Minibinder variants against the sulfurtransferase subunit TusB

The starting design was a 65-residue minibinder that lay against TusB, a sulfurtransferase complex subunit from Corallincola, using its second strand, its first helix and a loop near its C-terminus. The target sequence may cover only one domain of the protein. No experimental affinity data support what follows: the structures and outcomes alike are predictions.

Target sequence: MKPLIILSEPLPAATATSLPSDSTLLLRAEACLMLHQPDQYAWLTQHSGECLVLADDATARGVRSGSQDFHLITMDEMVDLTLTHQPVISW

Starting design: NNYRLVVLYDKDGVPLLLFDSFDPKNIKIIVSKLEKFAKEHGYSVKVFTLEEAKKLFPEYKSDYR

Predicted starting complex, target first:
Amino acid sequence: MKPLIILSEPLPAATATSLPSDSTLLLRAEACLMLHQPDQYAWLTQHSGECLVLADDATARGVRSGSQDFHLITMDEMVDLTLTHQPVISW
Amino acid sequence: NNYRLVVLYDKDGVPLLLFDSFDPKNIKIIVSKLEKFAKEHGYSVKVFTLEEAKKLFPEYKSDYR
Repeated sequence: MKPLIILSEPLPAATATSLPSDSTLLLRAEACLMLHQPDQYAWLTQHSGECLVLADDATARGVRSGSQDFHLITMDEMVDLTLTHQPVISW
Repeated sequence: NNYRLVVLYDKDGVPLLLFDSFDPKNIKIIVSKLEKFAKEHGYSVKVFTLEEAKKLFPEYKSDYR
């Protein structure tokens, strides 16, 4: 089972080097602000695992659509992911 | 306000998973799925208001607006 890493605030690139390379990332809350600063957080597009974004939190912060690099998910999907992944890590 | 924090606790009363939302529709989904999961594993689910969440889970990065 691939790790699920939940990011709740912006994560600097230097700290991101500690993430398991195959992990699934889920951006929620203030972590969604990283999507407005792609140069500062270019590491997100370089991460080899999936990068998921909680749509409600992203929309509240001005991000309304996904891209090839970022998949928007619902709260229903987030709950399913947290119940089916091991480990689930809130970074 | 409509904010709720939903917490899944293990058999020993340790928080396992936390979810929050301002949308009552999302809270219903979270509670429904977590209560089903909790029943299957002997876990428990509790729901908190914003003020309770601030007191009990100050470290949790909630989606405040």

On the binder's strand, Leu17 rested on target Thr82, Phe19 covered Met78, Val79 and Thr82, and Asp20 formed a salt bridge with Arg28. The binder's helix followed a helical stretch of the target, with Asn26 and Ile30 against Met75, Ile29 against Asp76, and Leu34 and Phe37 against Leu83. Binder Asn26 also hydrogen-bonded to target Asp56, and binder Lys33 paired with Asp76 and Asp80. From the binder's C-terminal loop, Tyr60 and Lys61 reached the area around target Ser8, Glu9 and Arg28, while Asp63 paired with target Arg61. Binder Asp23 and Asp63 lay near like charges, target Asp56 and Asp57 respectively.

Each variant carried one or more swaps in the binder and was compared with the parent sequence, meaning the best design up to that point.

N26D was a much poorer predicted binder than the starting design. In the binder's helix, Asn26 had hydrogen-bonded to target Asp56 while resting on Met75. Aspartate kept the Met75 contact but put a negative charge beside Asp56. The pose shifted, and the binder's Tyr60 and Lys61 lost their hydrogen bonds to target Arg28. Asparagine and aspartate are nearly the same shape, so charge repulsion and the missing hydrogen-bond donor were likely contributors.

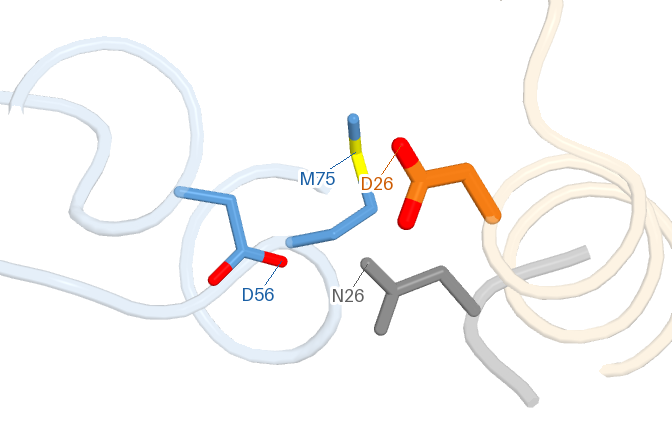
N26D beside target Asp56 and Met75, with the old side chain in gray, the new one in orange and the target's residues in blue. Dashes in these pictures mark polar contacts in a single prediction; the text counts only contacts that most of the models share.

D20I+K33N scored far below the parent sequence, and no reliable complex was modelled. On the binder's strand, Asp20 had paired with target Arg28. On its helix, Lys33 had lain across Val79, formed salt bridges with Asp76 and Asp80, and hydrogen-bonded to the Asp76 backbone. Isoleucine and asparagine are uncharged, so both sets of salt bridges were ruled out, though the cost could not be divided between the swaps.

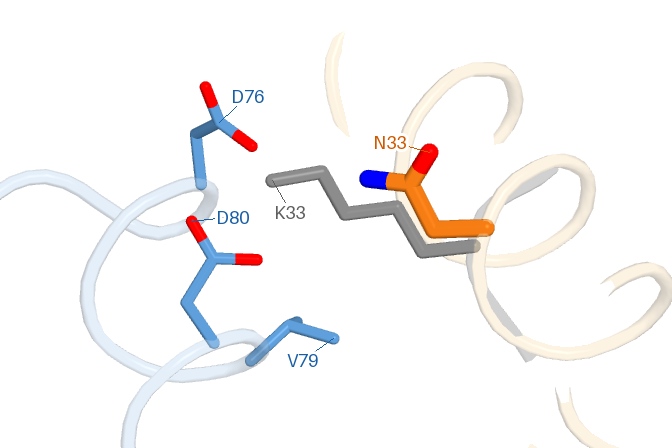
K33N, laid onto the parent's pose, with target Asp76, Val79 and Asp80.

For Y64L, the predicted effect was strongly negative. Neither tyrosine nor leucine at this position in the binder's C-terminal loop made steady contact with the target. Nearby, binder Tyr60 and Lys61 lost their hydrogen bonds to target Arg28, and Lys61 traded packing on Ser8 for a backbone hydrogen bond to it. Tyr64 may have helped shape the loop, but the contacts did not clearly explain the result.

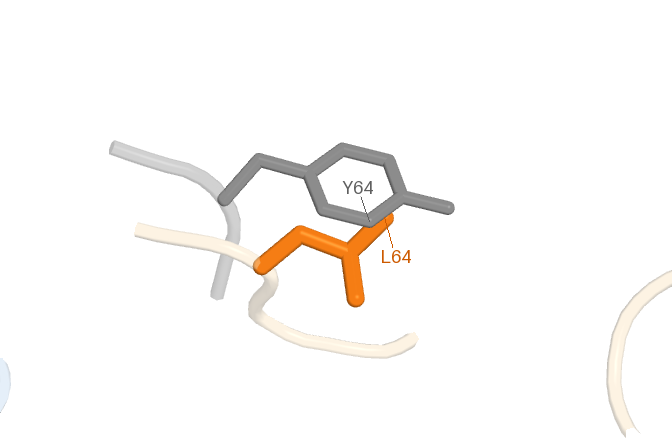
Y64L, with no target residue close enough to be drawn.

K61L greatly reduced predicted binding and left the binder without a dependable placement. From the same loop, Lys61 had rested on target Ser8, formed a salt bridge with Glu9 and hydrogen-bonded to Arg28 through its backbone. Leucine is shorter, branched and uncharged, which probably suited this polar patch poorly.

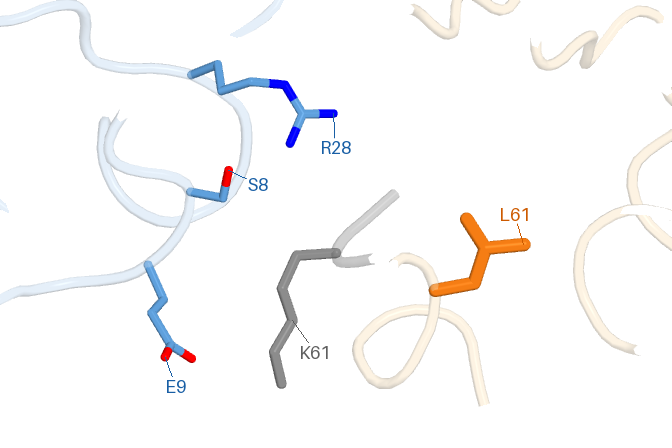
K61L, superimposed on the parent's pose, with target Ser8, Glu9 and Arg28.

F19V+F37Y was a better predicted binder and became the parent sequence. On the strand, Phe19 had covered target Met78, Val79 and Thr82, whereas the smaller valine only grazed Met78 and Thr82. On the helix, Tyr37 lay against target Leu83 as phenylalanine had. Elsewhere, binder Leu17 reached Val88, Ile30 reached Val79, and the Asp20 backbone gained a hydrogen bond to Arg28. Removing bulk may have let the strand and helix settle closer, although neither swap was tested alone. Binder Tyr60 and Lys61 lost their hydrogen bonds to Arg28 here too, so that loss by itself was unlikely to explain the earlier setbacks.

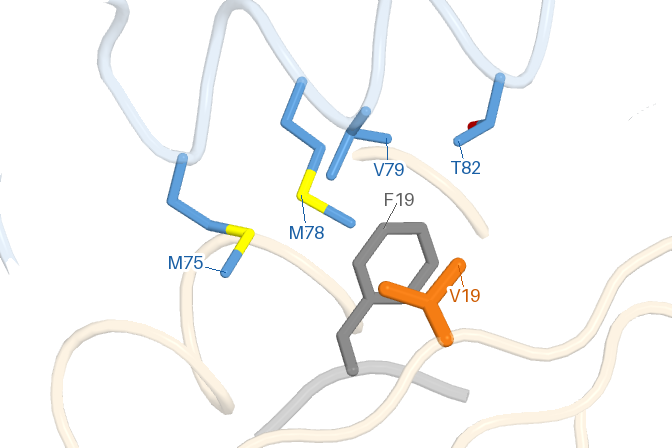
F19V with target Met75, Met78, Val79 and Thr82.

L34V+Y37F scored far below this new parent sequence, with no trustworthy pose. In the binder's helix, Leu34 had contacted target Val79 and Leu83, and Tyr37 had contacted Leu83. Valine has less reach than leucine and is less comfortable in a helix, while the return to phenylalanine removed a hydroxyl group. Either swap, or both, could have been responsible.

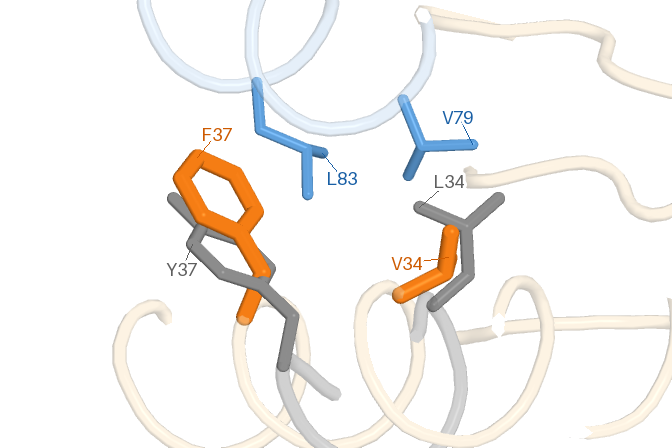
L34V+Y37F with target Val79 and Leu83.

With D63P, predicted binding fell sharply. In the parent sequence, Asp63 in the binder's loop lay against target Arg28 and formed a salt bridge with it, despite being near Asp57. Proline touched Ser8, Arg28 and Ala29 and removed the like-charge pairing, but gave up the salt bridge. That attraction may have been worth more than the added packing, and proline may also have restricted the loop's backbone.

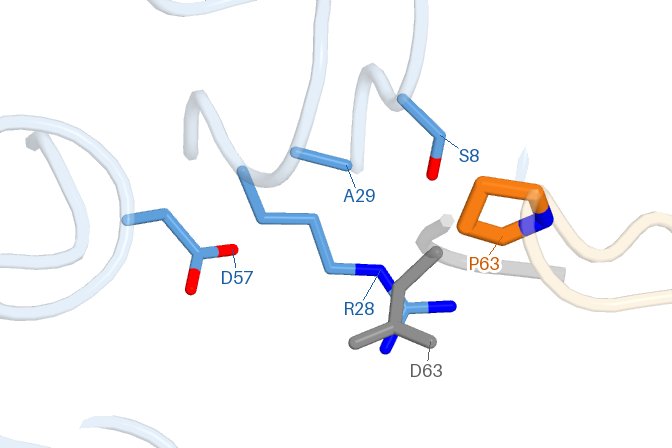
D63P with target Ser8, Arg28, Ala29 and Asp57.

The predicted effect of N26F was strongly negative, and the complex could not be modelled with confidence. Binder Asn26, whose steady contact by then was with target Met75 alone, gave way to a large aromatic ring. Phenylalanine often packs well on methionine, but here it may have been too bulky or too nonpolar for a site bordered by acidic residues.

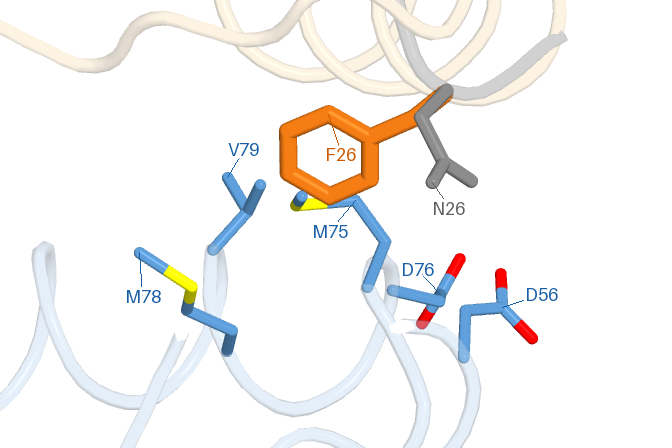
N26F, placed on the parent's pose, with target Asp56, Met75, Asp76, Met78 and Val79.

L17V+K33Q was a far poorer predicted binder and had no well-defined pose. On the strand, Leu17 had touched target Thr82 and Val88, and valine offered a shorter side chain. On the helix, glutamine kept some of the length of Lys33 but lacked the charge that paired with target Asp76 and Asp80. As with K33N, losing that charge was a plausible cause, but a second swap again prevented a firm assignment.

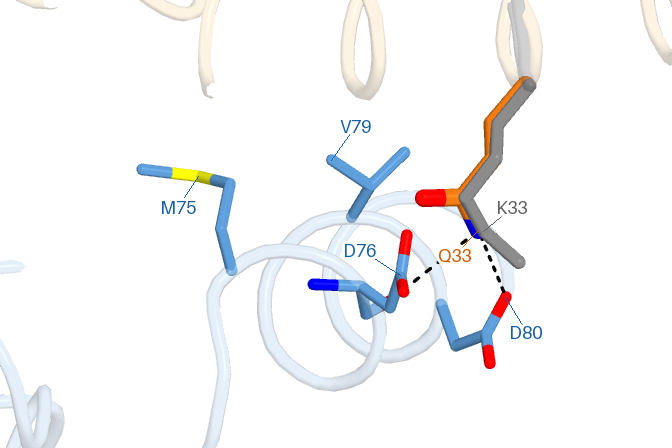
K33Q with target Met75, Asp76, Val79 and Asp80.

Y37W scored well below the parent sequence, a large loss. Tryptophan on the binder's helix lay against target Leu83 just as tyrosine had, so the contacts did not account for the drop. The larger ring system may have fitted less well, but it brought no new partner on the target in any case.

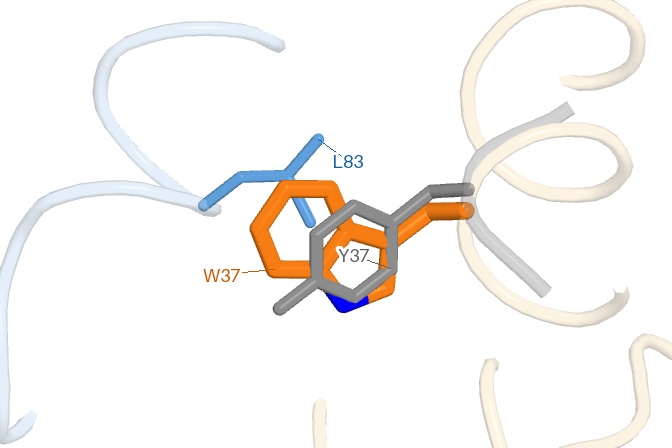
Y37W next to target Leu83.

N26R+Y60L cut predicted binding severely, and no convincing arrangement emerged. In the parent sequence, Asn26 on the helix had touched target Met75, and Tyr60 in the loop had touched Ser90. Arginine might seem a natural partner for nearby target Asp56 and Asp57, but it is much longer than asparagine. Its effect could not be separated from the loss of the ring at position 60.

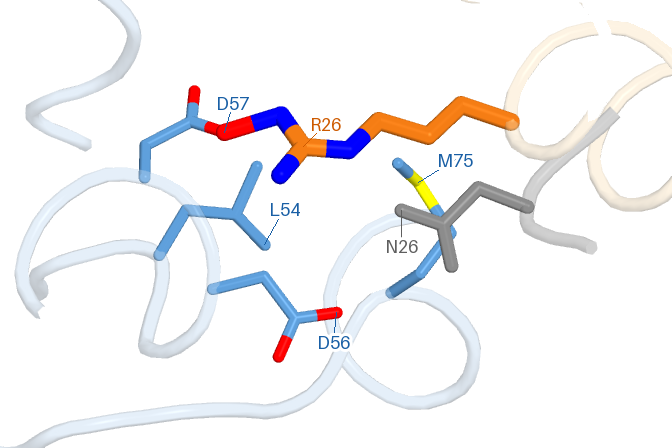
N26R with target Leu54, Asp56, Asp57 and Met75.

L17K improved predicted binding and was carried forward, joining F19V+F37Y in the parent sequence. Leu17 on the binder's strand had made only packing contacts, with target Thr82 and Val88. Lysine kept the Thr82 contact and added hydrogen bonds to the backbone of Thr82 and His85 and to Gln86, while binder Val19 came to rest more fully on Thr82. A target helix gives way to a loop here, and helix ends of this kind expose backbone carbonyls. Lysine probably suited the spot because its carbon chain could pack while its amino group donated hydrogen bonds.

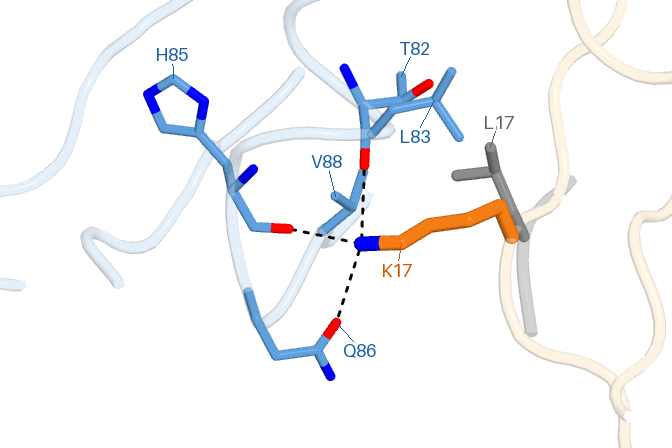
L17K with target Thr82, Leu83, His85, Gln86 and Val88.

N26T was a much poorer predicted binder than the updated parent sequence, with no reliable pose. Threonine is small, neutral and polar like the Asn26 that had rested on target Met75, but it branches close to the backbone and has no amide. Together with the aspartate and phenylalanine results, this suggested that the position depended on asparagine's particular shape and hydrogen bonding, perhaps partly within the binder's own helix.

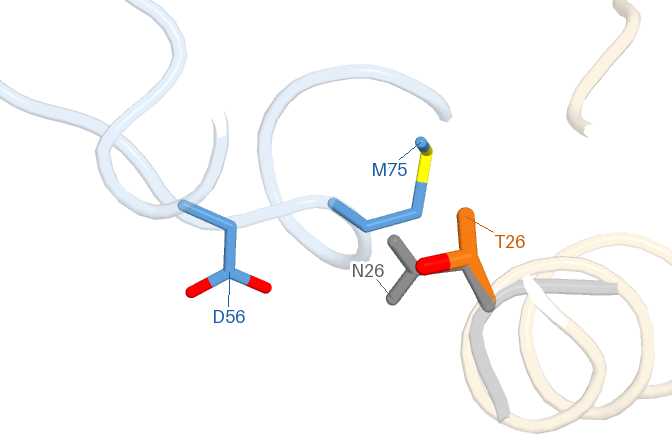
N26T, overlaid on the parent's pose, with target Asp56 and Met75.

For K25H+N26V, the predicted effect was heavily negative, and the binder's placement became uncertain. Lys25 on the binder's helix had formed a salt bridge with target Asp56, which the shorter, mostly neutral histidine was unlikely to replace. Valine put a branched, nonpolar group where Asn26 had met Met75. The result fitted a preference for asparagine without isolating it.

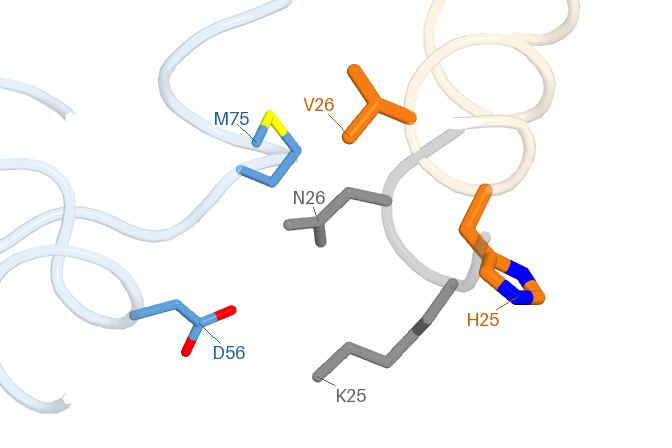
K25H+N26V with target Asp56 and Met75.

N26L+K61Y scored far below the parent sequence and yielded no credible complex. Leucine is close in size to the Asn26 that had touched target Met75, but lacks its polar groups. In the loop, Lys61 had lain along target Glu9, Ser90 and Trp91, with a salt bridge to Glu9 and a hydrogen bond to the Trp91 backbone. Tyrosine could not supply that charge. Other single swaps at each position had already fared badly, so both may have contributed.

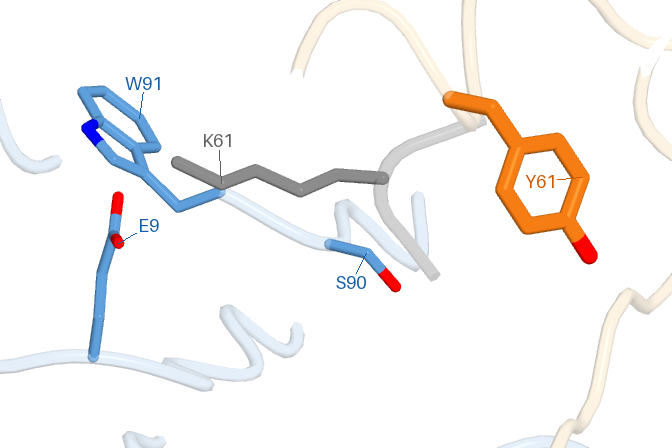
K61Y, set onto the parent's pose, with target Glu9, Ser90 and Trp91.

Predicted binding was greatly reduced by I30L+E59Y. On the binder's helix, Ile30 had packed against target Met75 and Val79, whereas leucine only brushed Val79. Neither glutamate nor tyrosine at loop position 59 contacted the target steadily. The visible change pointed to isoleucine's branching as the better fit, although an indirect effect of E59Y could not be excluded.

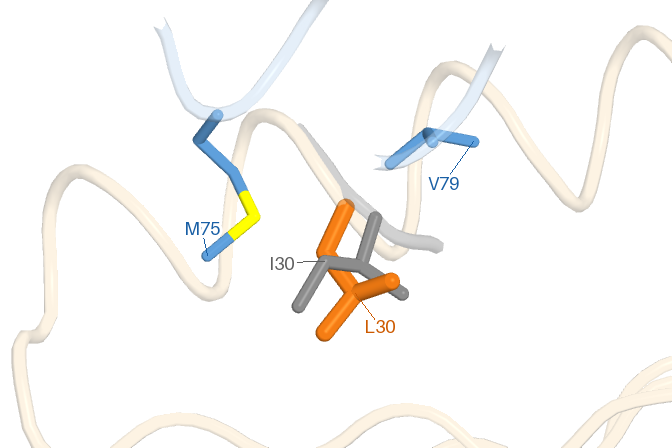
I30L with target Met75 and Val79.

D20P was a far poorer predicted binder, and no dependable pose was found. Asp20 on the binder's strand had held target Arg28 through both a salt bridge and a backbone hydrogen bond. Proline has neither a charge nor a backbone NH, and it tends to distort strands. The lost charge, shared with the earlier D20I swap, was a likely part of the cost.

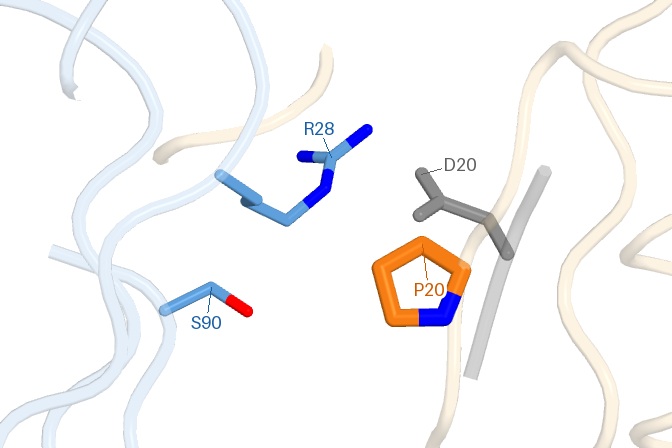
D20P with target Arg28 and Ser90.

The predicted effect of K17E was strongly negative. Glutamate on the binder's strand still touched target Thr82, but lysine's hydrogen bonds to Thr82, His85 and Gln86 were gone. Binder Val19 also lost its packing on Thr82, and binder Asp63 left Arg28 for Ala29, giving up its salt bridge. A carboxylate cannot donate hydrogen bonds to backbone carbonyls, which supported the inference that lysine helped through its amino group and not simply by being polar.

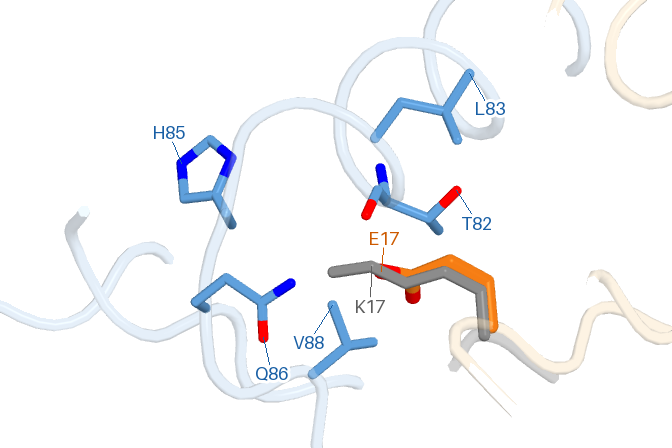
K17E with target Thr82, Leu83, His85, Gln86 and Val88.

The best design overall was L17K+F19V+F37Y. It was a far better predicted binder than the starting design, and its interface was modelled with confidence.

Final design: NNYRLVVLYDKDGVPLKLVDSFDPKNIKIIVSKLEKYAKEHGYSVKVFTLEEAKKLFPEYKSDYR

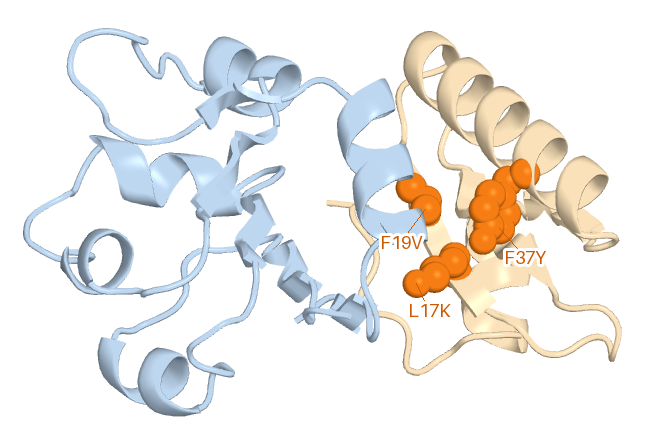
The whole final complex, with the target in pale blue, the binder in pale orange and the side chains that differ from the start as orange spheres.

The predictions favored a binder that covered the target's Met75, Val79 and Leu83 with well-fitted hydrophobic side chains and placed complementary polar groups around them. The best packing set was binder Ile29, Ile30, Leu34 and Tyr37, with the small Val19 against target Thr82, though support for these came from contacts and paired swaps. Binder position 17 did best with lysine, a long, positive hydrogen-bond donor reaching target Thr82, His85 and Gln86. Position 26 preferred asparagine, as every variant that replaced it scored far lower.

The predictions also favored keeping binder Asp20 and Asp63 against target Arg28, and Lys61 against Glu9. Binder Lys33 against Asp76 and Asp80, and Lys25 against Asp56, appeared useful too, but were changed only alongside other swaps. The changes to avoid were acidic residues at binder positions 17 or 26, proline at 20 or 63, tryptophan at 37, and uncharged replacements for the salt-bridging residues. Binder Tyr64 was also worth keeping, even though it made no steady contact with the target.